Side-chain changes in a minibinder against shikimate kinase

The target, shikimate kinase from Thermodesulfobacteriota: MNIVLIGMAGAGKSSVGPVLAKSLARPFVDVDTLMEQDQGLSLQEIVDRKGQTAFRIYEEQTLLSLDLTGHVIATGGSAIYSELGIRHLKQSSHLVLLDVPLDLLEERVDDVDQRGLVRQDQQSFSSLYWERRPLYHRHADLIIDCSGKSITGICQVIVARLAMGSS

The starting binder, 69 residues long: QAEETEEERFERKLKRLDEIVRFLLERFRRKLRKHGKNGGGSASSPAVVLKIILKYIRIIIRVVKLIFF

The predicted pose of the binder on its target:
């Protein structure tokens, strides 16, 4: 089974993911990095060139192209919109939501870490948070409250929760 | 406004499948070109090519299942 990290930009998927993968001796894949490598562009350049709709179609196609086992996988914040992509991942993965309160996310988010932030017509980050939150909670197999926890602490909680589910 | 007929729904699913398969096929072609061009070893064995082909077939079957079933 894979471990797929879902959550908003700034939730820590690209920080927690590599540390979790290392602690489990599993390979790590970041879907946003796969798209950057495929296109030879930064994620922001891909989003700017394609626009919101075409980017989400491309992201879905990328998710559907994955055939991985035993990996830790970080997803972009907008991946949750792809029902086909999510269903495909769920066939071989535990989906883990890194749940971070909005006020903490707003403090963390900067221009460099906003990769894959797909918006309608200058949509605010807070509006995006409330739009996506029901989708993250609906699809998550495991929800991790990240408030007040270090990266290592979050990884320990994930490992403990997954071990309890398997026993 | 769910006025979509069964025929329209089927055509929409076929169009979505076609787009996904075209995407996957292009990625498959690029992977084979990179493997042969960059010399992923002293010889590109038929076993490596077959493994790549089987991977994309498996993905396509999963996508068909997700779209139609």
């Amino acid at each position: 089974m894979n471990i797929v990290l879902i959550g908003m930009a700034g939730a820590g998927k690209s920080s927690v993911g590599p540390v979790l993968a290392k602690s489990l001796a599993r390979p790590f894949v970041d879907v946003d990095t796969l798209m950057e490598q495929d296109q030879g562009l930064s994620l922001q350049e891909i989003v700017d060139r394609k626009g919101q709709t075409a980017f989400r179609i491309y992201e879905e196609q990328t998710l559907l192209s994955l055939d991985l086992t035993g990996h830790v996988i970080a997803t972009g914040g907008s991946a949750i919109y792809s029902e086909l992509g999510i269903r495909h991942l769920k066939q071989s993965s535990h989906l883990v939501l890194l749940d971070v309160p909005l006020d903490l996310l707003e403090e963390r988010v900067d221009d460099v870490d906003q990769r894959g932030l797909v918006r309608q017509d200058q949509q605010s980050f807070s509006s995006l948070y409330w739009e996506r939150r029901p989708l993250y909670h609906r699809h998550a197999d495991l929800i991790i409250d990240c408030s007040g926890k270090s990266i290592t602490g979050i990884c320990q909680v994930i490992v403990a929760r997954l071990a309890m589910g398997s026993s | 406004q769910a006025e979509e007929t069964e025929e329209e729904r089927f055509e929409r699913k076929l169009k979505r499948l076609d787009e996904i398969v075209r995407f996957l096929l292009e990625r498959f072609r690029r992977k084979l070109r990179k493997h042969g061009k960059n010399g992923g070893g002293s010889a590109s064995s038929p076993a490596v090519v077959l493994k790549i082909i089987l991977k994309y077939i498996r993905i396509i079957i999963r996508v068909v299942k997700l779209i139609f079933f």

The site was a largely helical face of the target, where Tyr58, Leu64 and Leu84 lay among polar residues and the acids Asp38, Glu60 and Asp67. The binder met it with two helices. All structures and binding effects described here were computed, not observed in experiments.

The first variant had serine in place of Leu24 in the binder's first helix and glutamate in place of Arg58 in its second. It was predicted to be a stronger binder than the start. Leu24 had rested against the target's Ser65, whereas serine hydrogen-bonded to the target's Gln61. Glutamate gave up a salt bridge with the target's Asp67 and put a like charge beside it, which would normally be unfavorable. The binder's Glu19 and Phe23 also reached the target's Ile57, while some other contacts lapsed. Neither change could be credited alone, and both were carried forward.

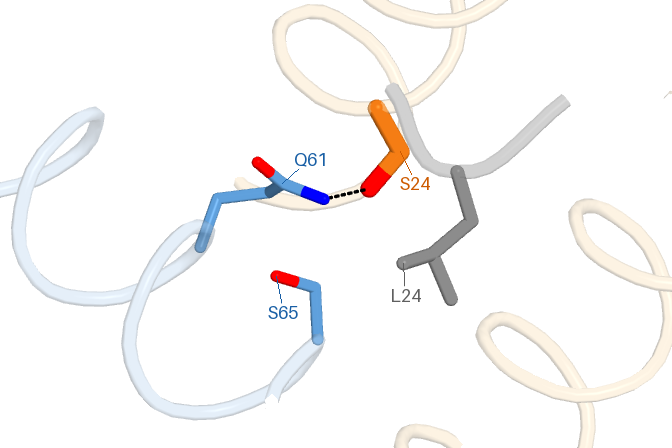
Serine in place of Leu24 near the target's Gln61 and Ser65, with the old side chain gray, the new one orange and target residues blue. These views use one predicted model apiece and draw its polar contacts as dashes; the text follows the consensus of the predictions, so the two can differ.

With aspartate in place of Glu19 in the first helix, predicted binding stayed about level. Both acids touched the target's Ile57, so the shorter side chain apparently sufficed. Glu19 was retained.

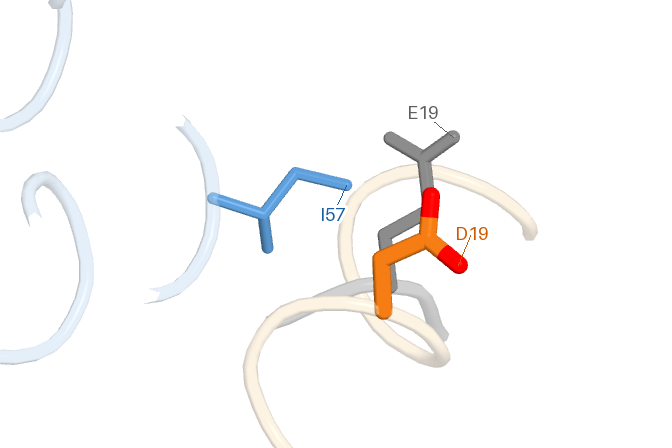
Aspartate in place of Glu19, with the target's Ile57.

Histidine in place of Arg16, also in the first helix, helped predicted binding. Arginine's salt bridge with the target's Glu60 became a hydrogen bond, and the ring lay against the target's Leu84. Elsewhere, the binder's Arg62 gained a salt bridge with the target's Asp67, and its Arg27 left the target's Tyr58. A compact ring may have suited a spot with both polar and nonpolar neighbors. This change was kept.

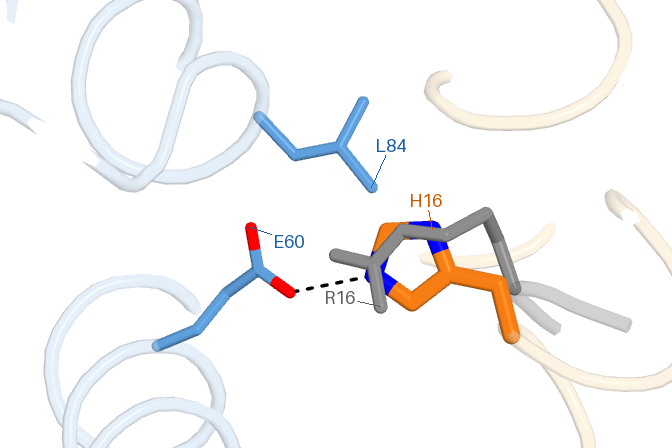
Histidine in place of Arg16, with the target's Glu60 and Leu84.

Leucine in place of Ile20, a turn along that helix, made the binder bind better in the prediction. Isoleucine had touched the target's Gln61 and Leu64; leucine also reached Glu60, although the binder's Val63 lost touch with the target's Leu64. Branching farther from the backbone probably gave a closer fit. This became the best design so far.

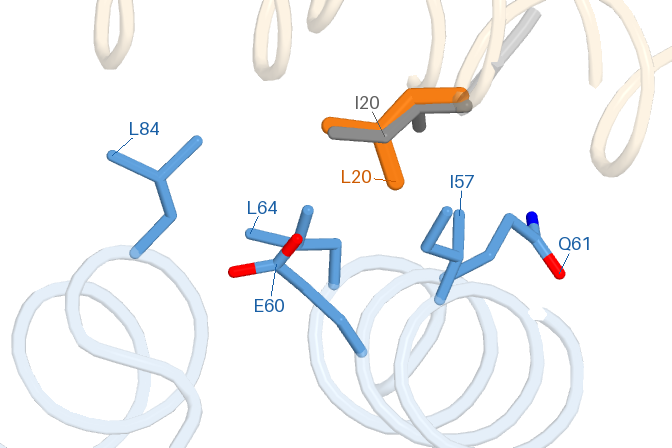
Leucine in place of Ile20, with the target's Ile57, Glu60, Gln61, Leu64 and Leu84.

When histidine was put in place of Arg62 in the second helix, predicted affinity fell sharply. Arginine had formed a salt bridge with the target's Asp67, hydrogen-bonded to the backbone of Leu64 and leaned on His88. Histidine touched and hydrogen-bonded to His88 alone, probably lacking the reach and charge for the rest. Arg62 stayed.

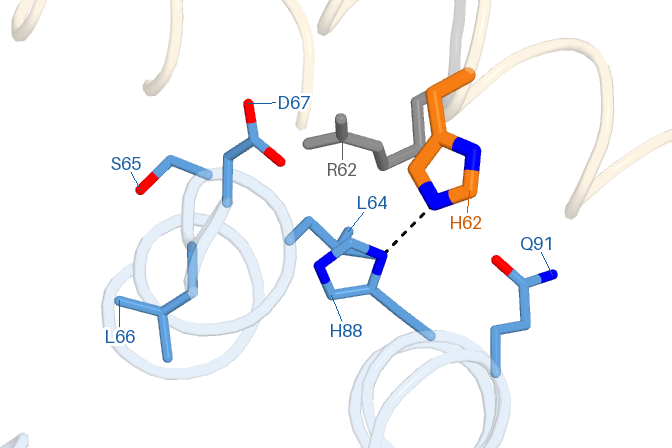
Histidine in place of Arg62, with the target's Leu64, Asp67 and His88.

Carrying glutamine in place of Phe23 in the first helix, the binder formed a far weaker modelled interaction than the best design so far. The ring had spanned the target's Lys50, Ala54, Ile57, Tyr58 and Gln61. Glutamine still met Ile57, Tyr58 and Gln61, but a polar amide was presumably poor cover for this largely nonpolar patch. The change was dropped.

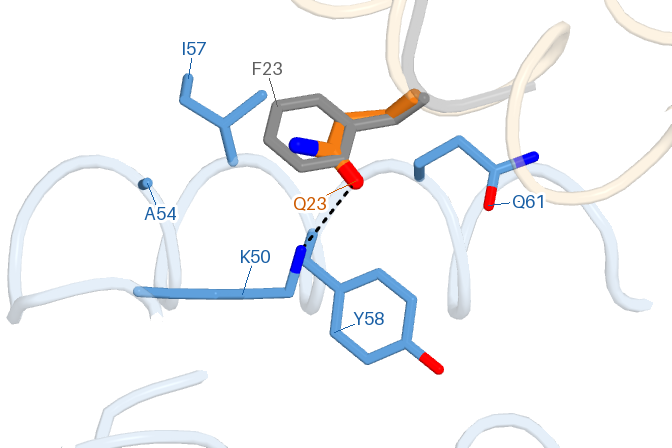
Glutamine in place of Phe23, with the target's Lys50, Ala54, Ile57, Tyr58 and Gln61.

The variant with serine in place of Arg30, farther along the first helix, was predicted to be a weaker binder. Arginine had lain against the target's Asp38 in a salt bridge, while the short, neutral serine made no lasting contact. The binder's Arg27 also lost some packing against the target's Gln61. The missing charge pair was the likely cost, and Arg30 was retained.

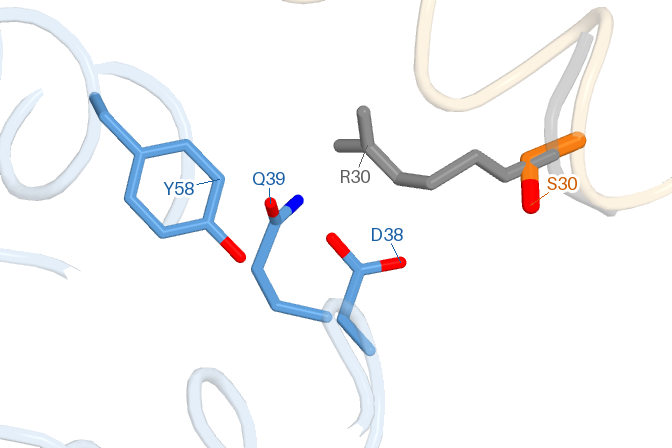
Serine in place of Arg30, with the target's Asp38, Gln39 and Tyr58.

With glutamate in place of Lys34 in the same helix, computed binding hardly moved. Lysine's hydrogen bond to the backbone of the target's Gln37 disappeared and nothing steady replaced it, suggesting that it had contributed little. Lys34 remained.

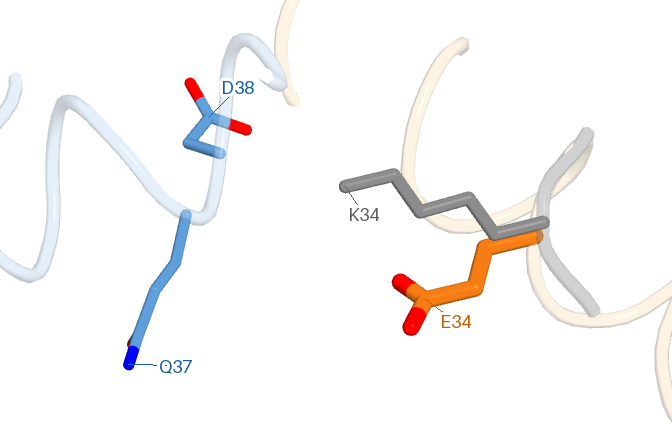
Glutamate in place of Lys34, with the target's Gln37 and Asp38.

Lysine in place of the binder's Arg62 severely hindered predicted binding. It preserved the hydrogen bond to the target's Leu64 backbone and the contact with His88, but not the salt bridge with Asp67. Positive charge alone seemed insufficient: arginine's broad guanidinium group can serve several partners more readily than a single amine can. The change was discarded.

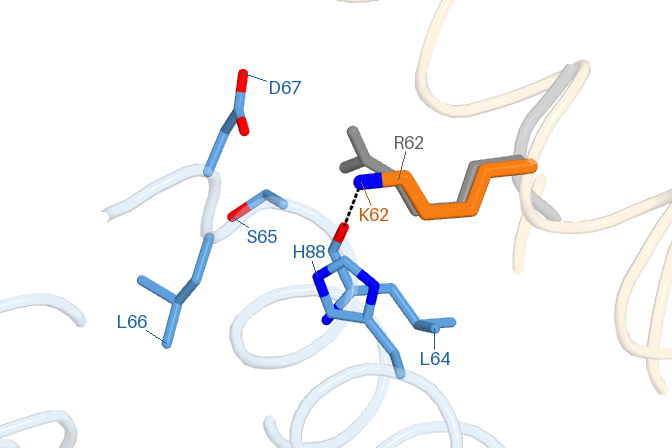
Lysine in place of Arg62, with the target's Leu64, Asp67 and His88.

Asparagine in place of Arg62 made the binder bind much worse in the model. Short and uncharged, it offered only a hydrogen bond to the target's His88. As with histidine, that bond apparently could not make up for losing the target's Asp67 and Leu64, so arginine stayed.

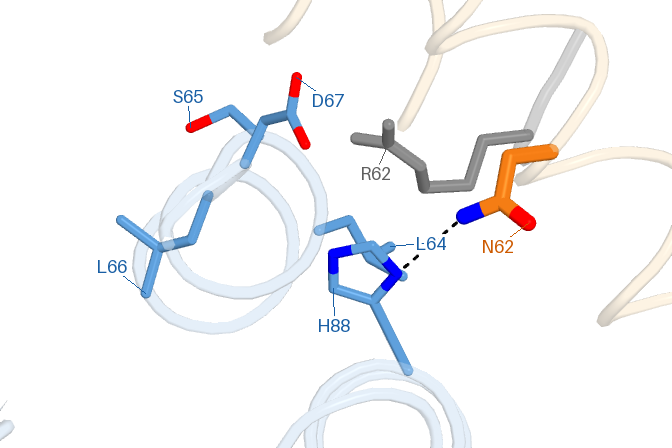
Asparagine in place of Arg62, with the target's Leu64, Asp67 and His88.

When asparagine went in place of the binder's Phe23, expected affinity dropped steeply. The binder could not be placed reliably on the target, so there were no new contacts to interpret. The result was consistent with a small polar group being unsuited to the patch around the target's Ile57 and Tyr58. It was not carried forward.

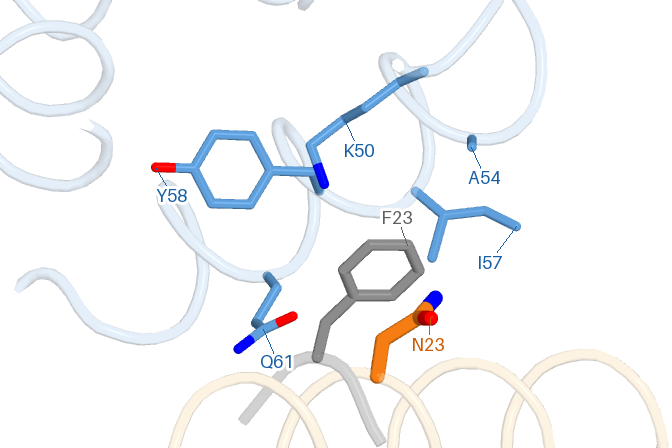
Asparagine in place of Phe23, with the target's Lys50, Ala54, Ile57, Tyr58 and Gln61.

Carrying arginine in place of Lys34, the binder formed a predicted interaction that roughly matched that of the best design so far. The hydrogen bond moved from the backbone of the target's Gln37 to that of Asp38. This position appeared tolerant of either charge, and lysine was left there.

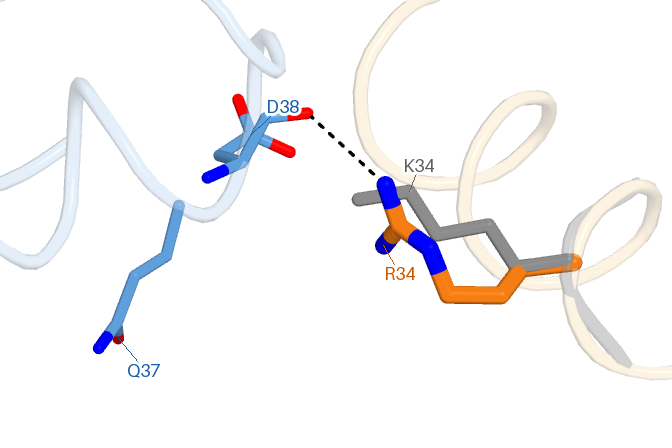
Arginine in place of Lys34, with the target's Gln37 and Asp38.

The variant with threonine in place of Arg27 in the first helix was predicted to be a far weaker binder. Arginine had formed a salt bridge with the target's Asp38 while lying along Gln61 and Thr62 and hydrogen-bonding to both. Threonine kept only a hydrogen bond to Gln61. Both length and charge probably mattered, and Arg27 was retained.

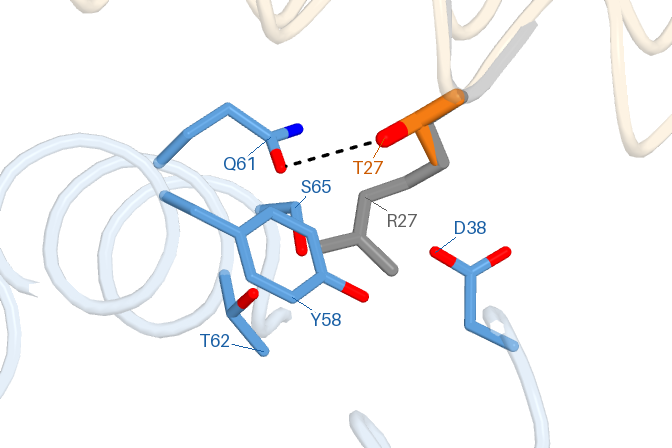
Threonine in place of Arg27, with the target's Asp38, Gln61 and Thr62.

With tyrosine in place of the binder's Phe23, predicted binding fell. The ring still met the target's Ile57, Tyr58 and Gln61 but no longer Lys50 or Ala54, while the binder's Arg30 gained a hydrogen bond to the backbone of the target's Asp38. The added hydroxyl may have been hard to accommodate on a nonpolar patch. Phenylalanine stayed.

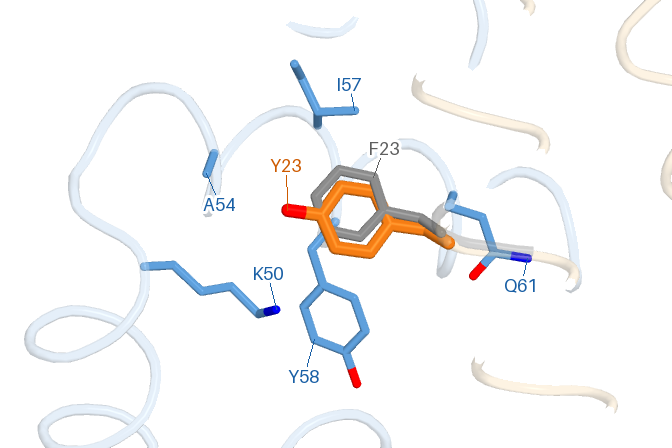
Tyrosine in place of Phe23, with the target's Lys50, Ala54, Ile57, Tyr58 and Gln61.

Methionine in place of Ile59 in the second helix hindered modelled binding. Both residues touched the target's Ser65, but the binder's Arg62 lost its salt bridge with the target's Asp67. The cost may therefore have been indirect, with the more rigid isoleucine helping to position the nearby arginine. The change was set aside.

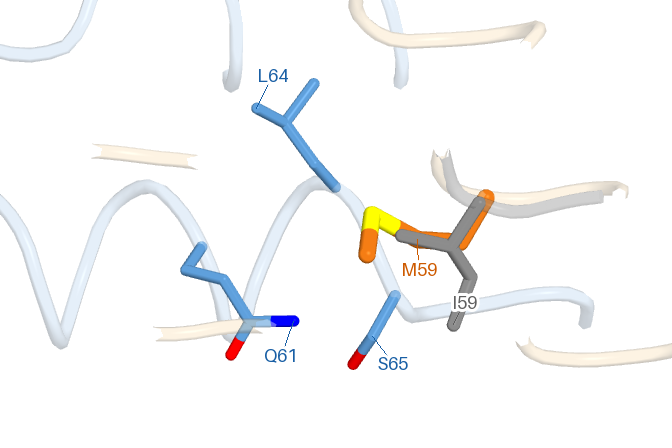
Methionine in place of Ile59, with the target's Gln61, Leu64 and Ser65.

Isoleucine in place of the binder's Phe23 made little difference to predicted binding. It touched the target's Ile57, Tyr58 and Gln61, just as glutamine and tyrosine had, and the binder's Arg27 shifted its packing from the target's Gln61 to Tyr58. Nonpolar character thus seemed to matter more than an aromatic ring or reaching the target's Lys50 and Ala54. Phe23 was retained.

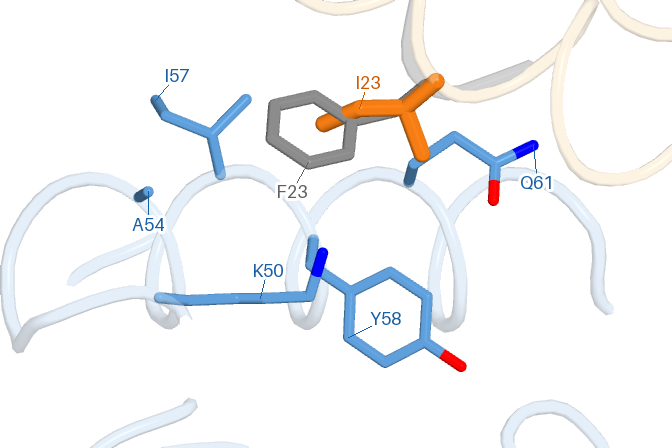
Isoleucine in place of Phe23, with the target's Lys50, Ala54, Ile57, Tyr58 and Gln61.

The best design overall was the fourth variant, combining His16, Leu20, Ser24 and Glu58. It was predicted to bind far better than the start, and its interface was modelled with confidence.

Its sequence: QAEETEEERFERKLKHLDELVRFSLERFRRKLRKHGKNGGGSASSPAVVLKIILKYIEIIIRVVKLIFF

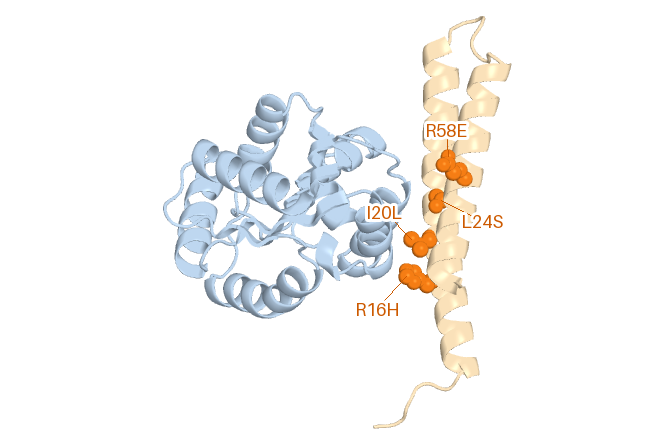
The final complex, with the target pale blue, the binder pale orange and side chains that differ from the start as orange spheres.

For this target, the predictions favored a nonpolar center flanked by arginines. In the center, binder position 23 did best with phenylalanine or isoleucine over the target's Ile57 and Tyr58, and position 20 with leucine against Glu60, Gln61 and Leu64. On one flank, the binder's Arg27 and Arg30 paired with the target's Asp38. On the other, its Arg62 joined the target's Asp67 to the Leu64 backbone, perhaps supported by the binder's Ile59. Histidine was preferred to arginine at binder position 16, beside the target's Glu60 and Leu84. The binder's Ser24 and Glu58 were favored only as a pair, while positions 19 and 34 tolerated the changes tried. The predictions argued against polar groups at 23, short neutral residues at 27 and 30, methionine at 59, and every replacement tried at 62, even lysine.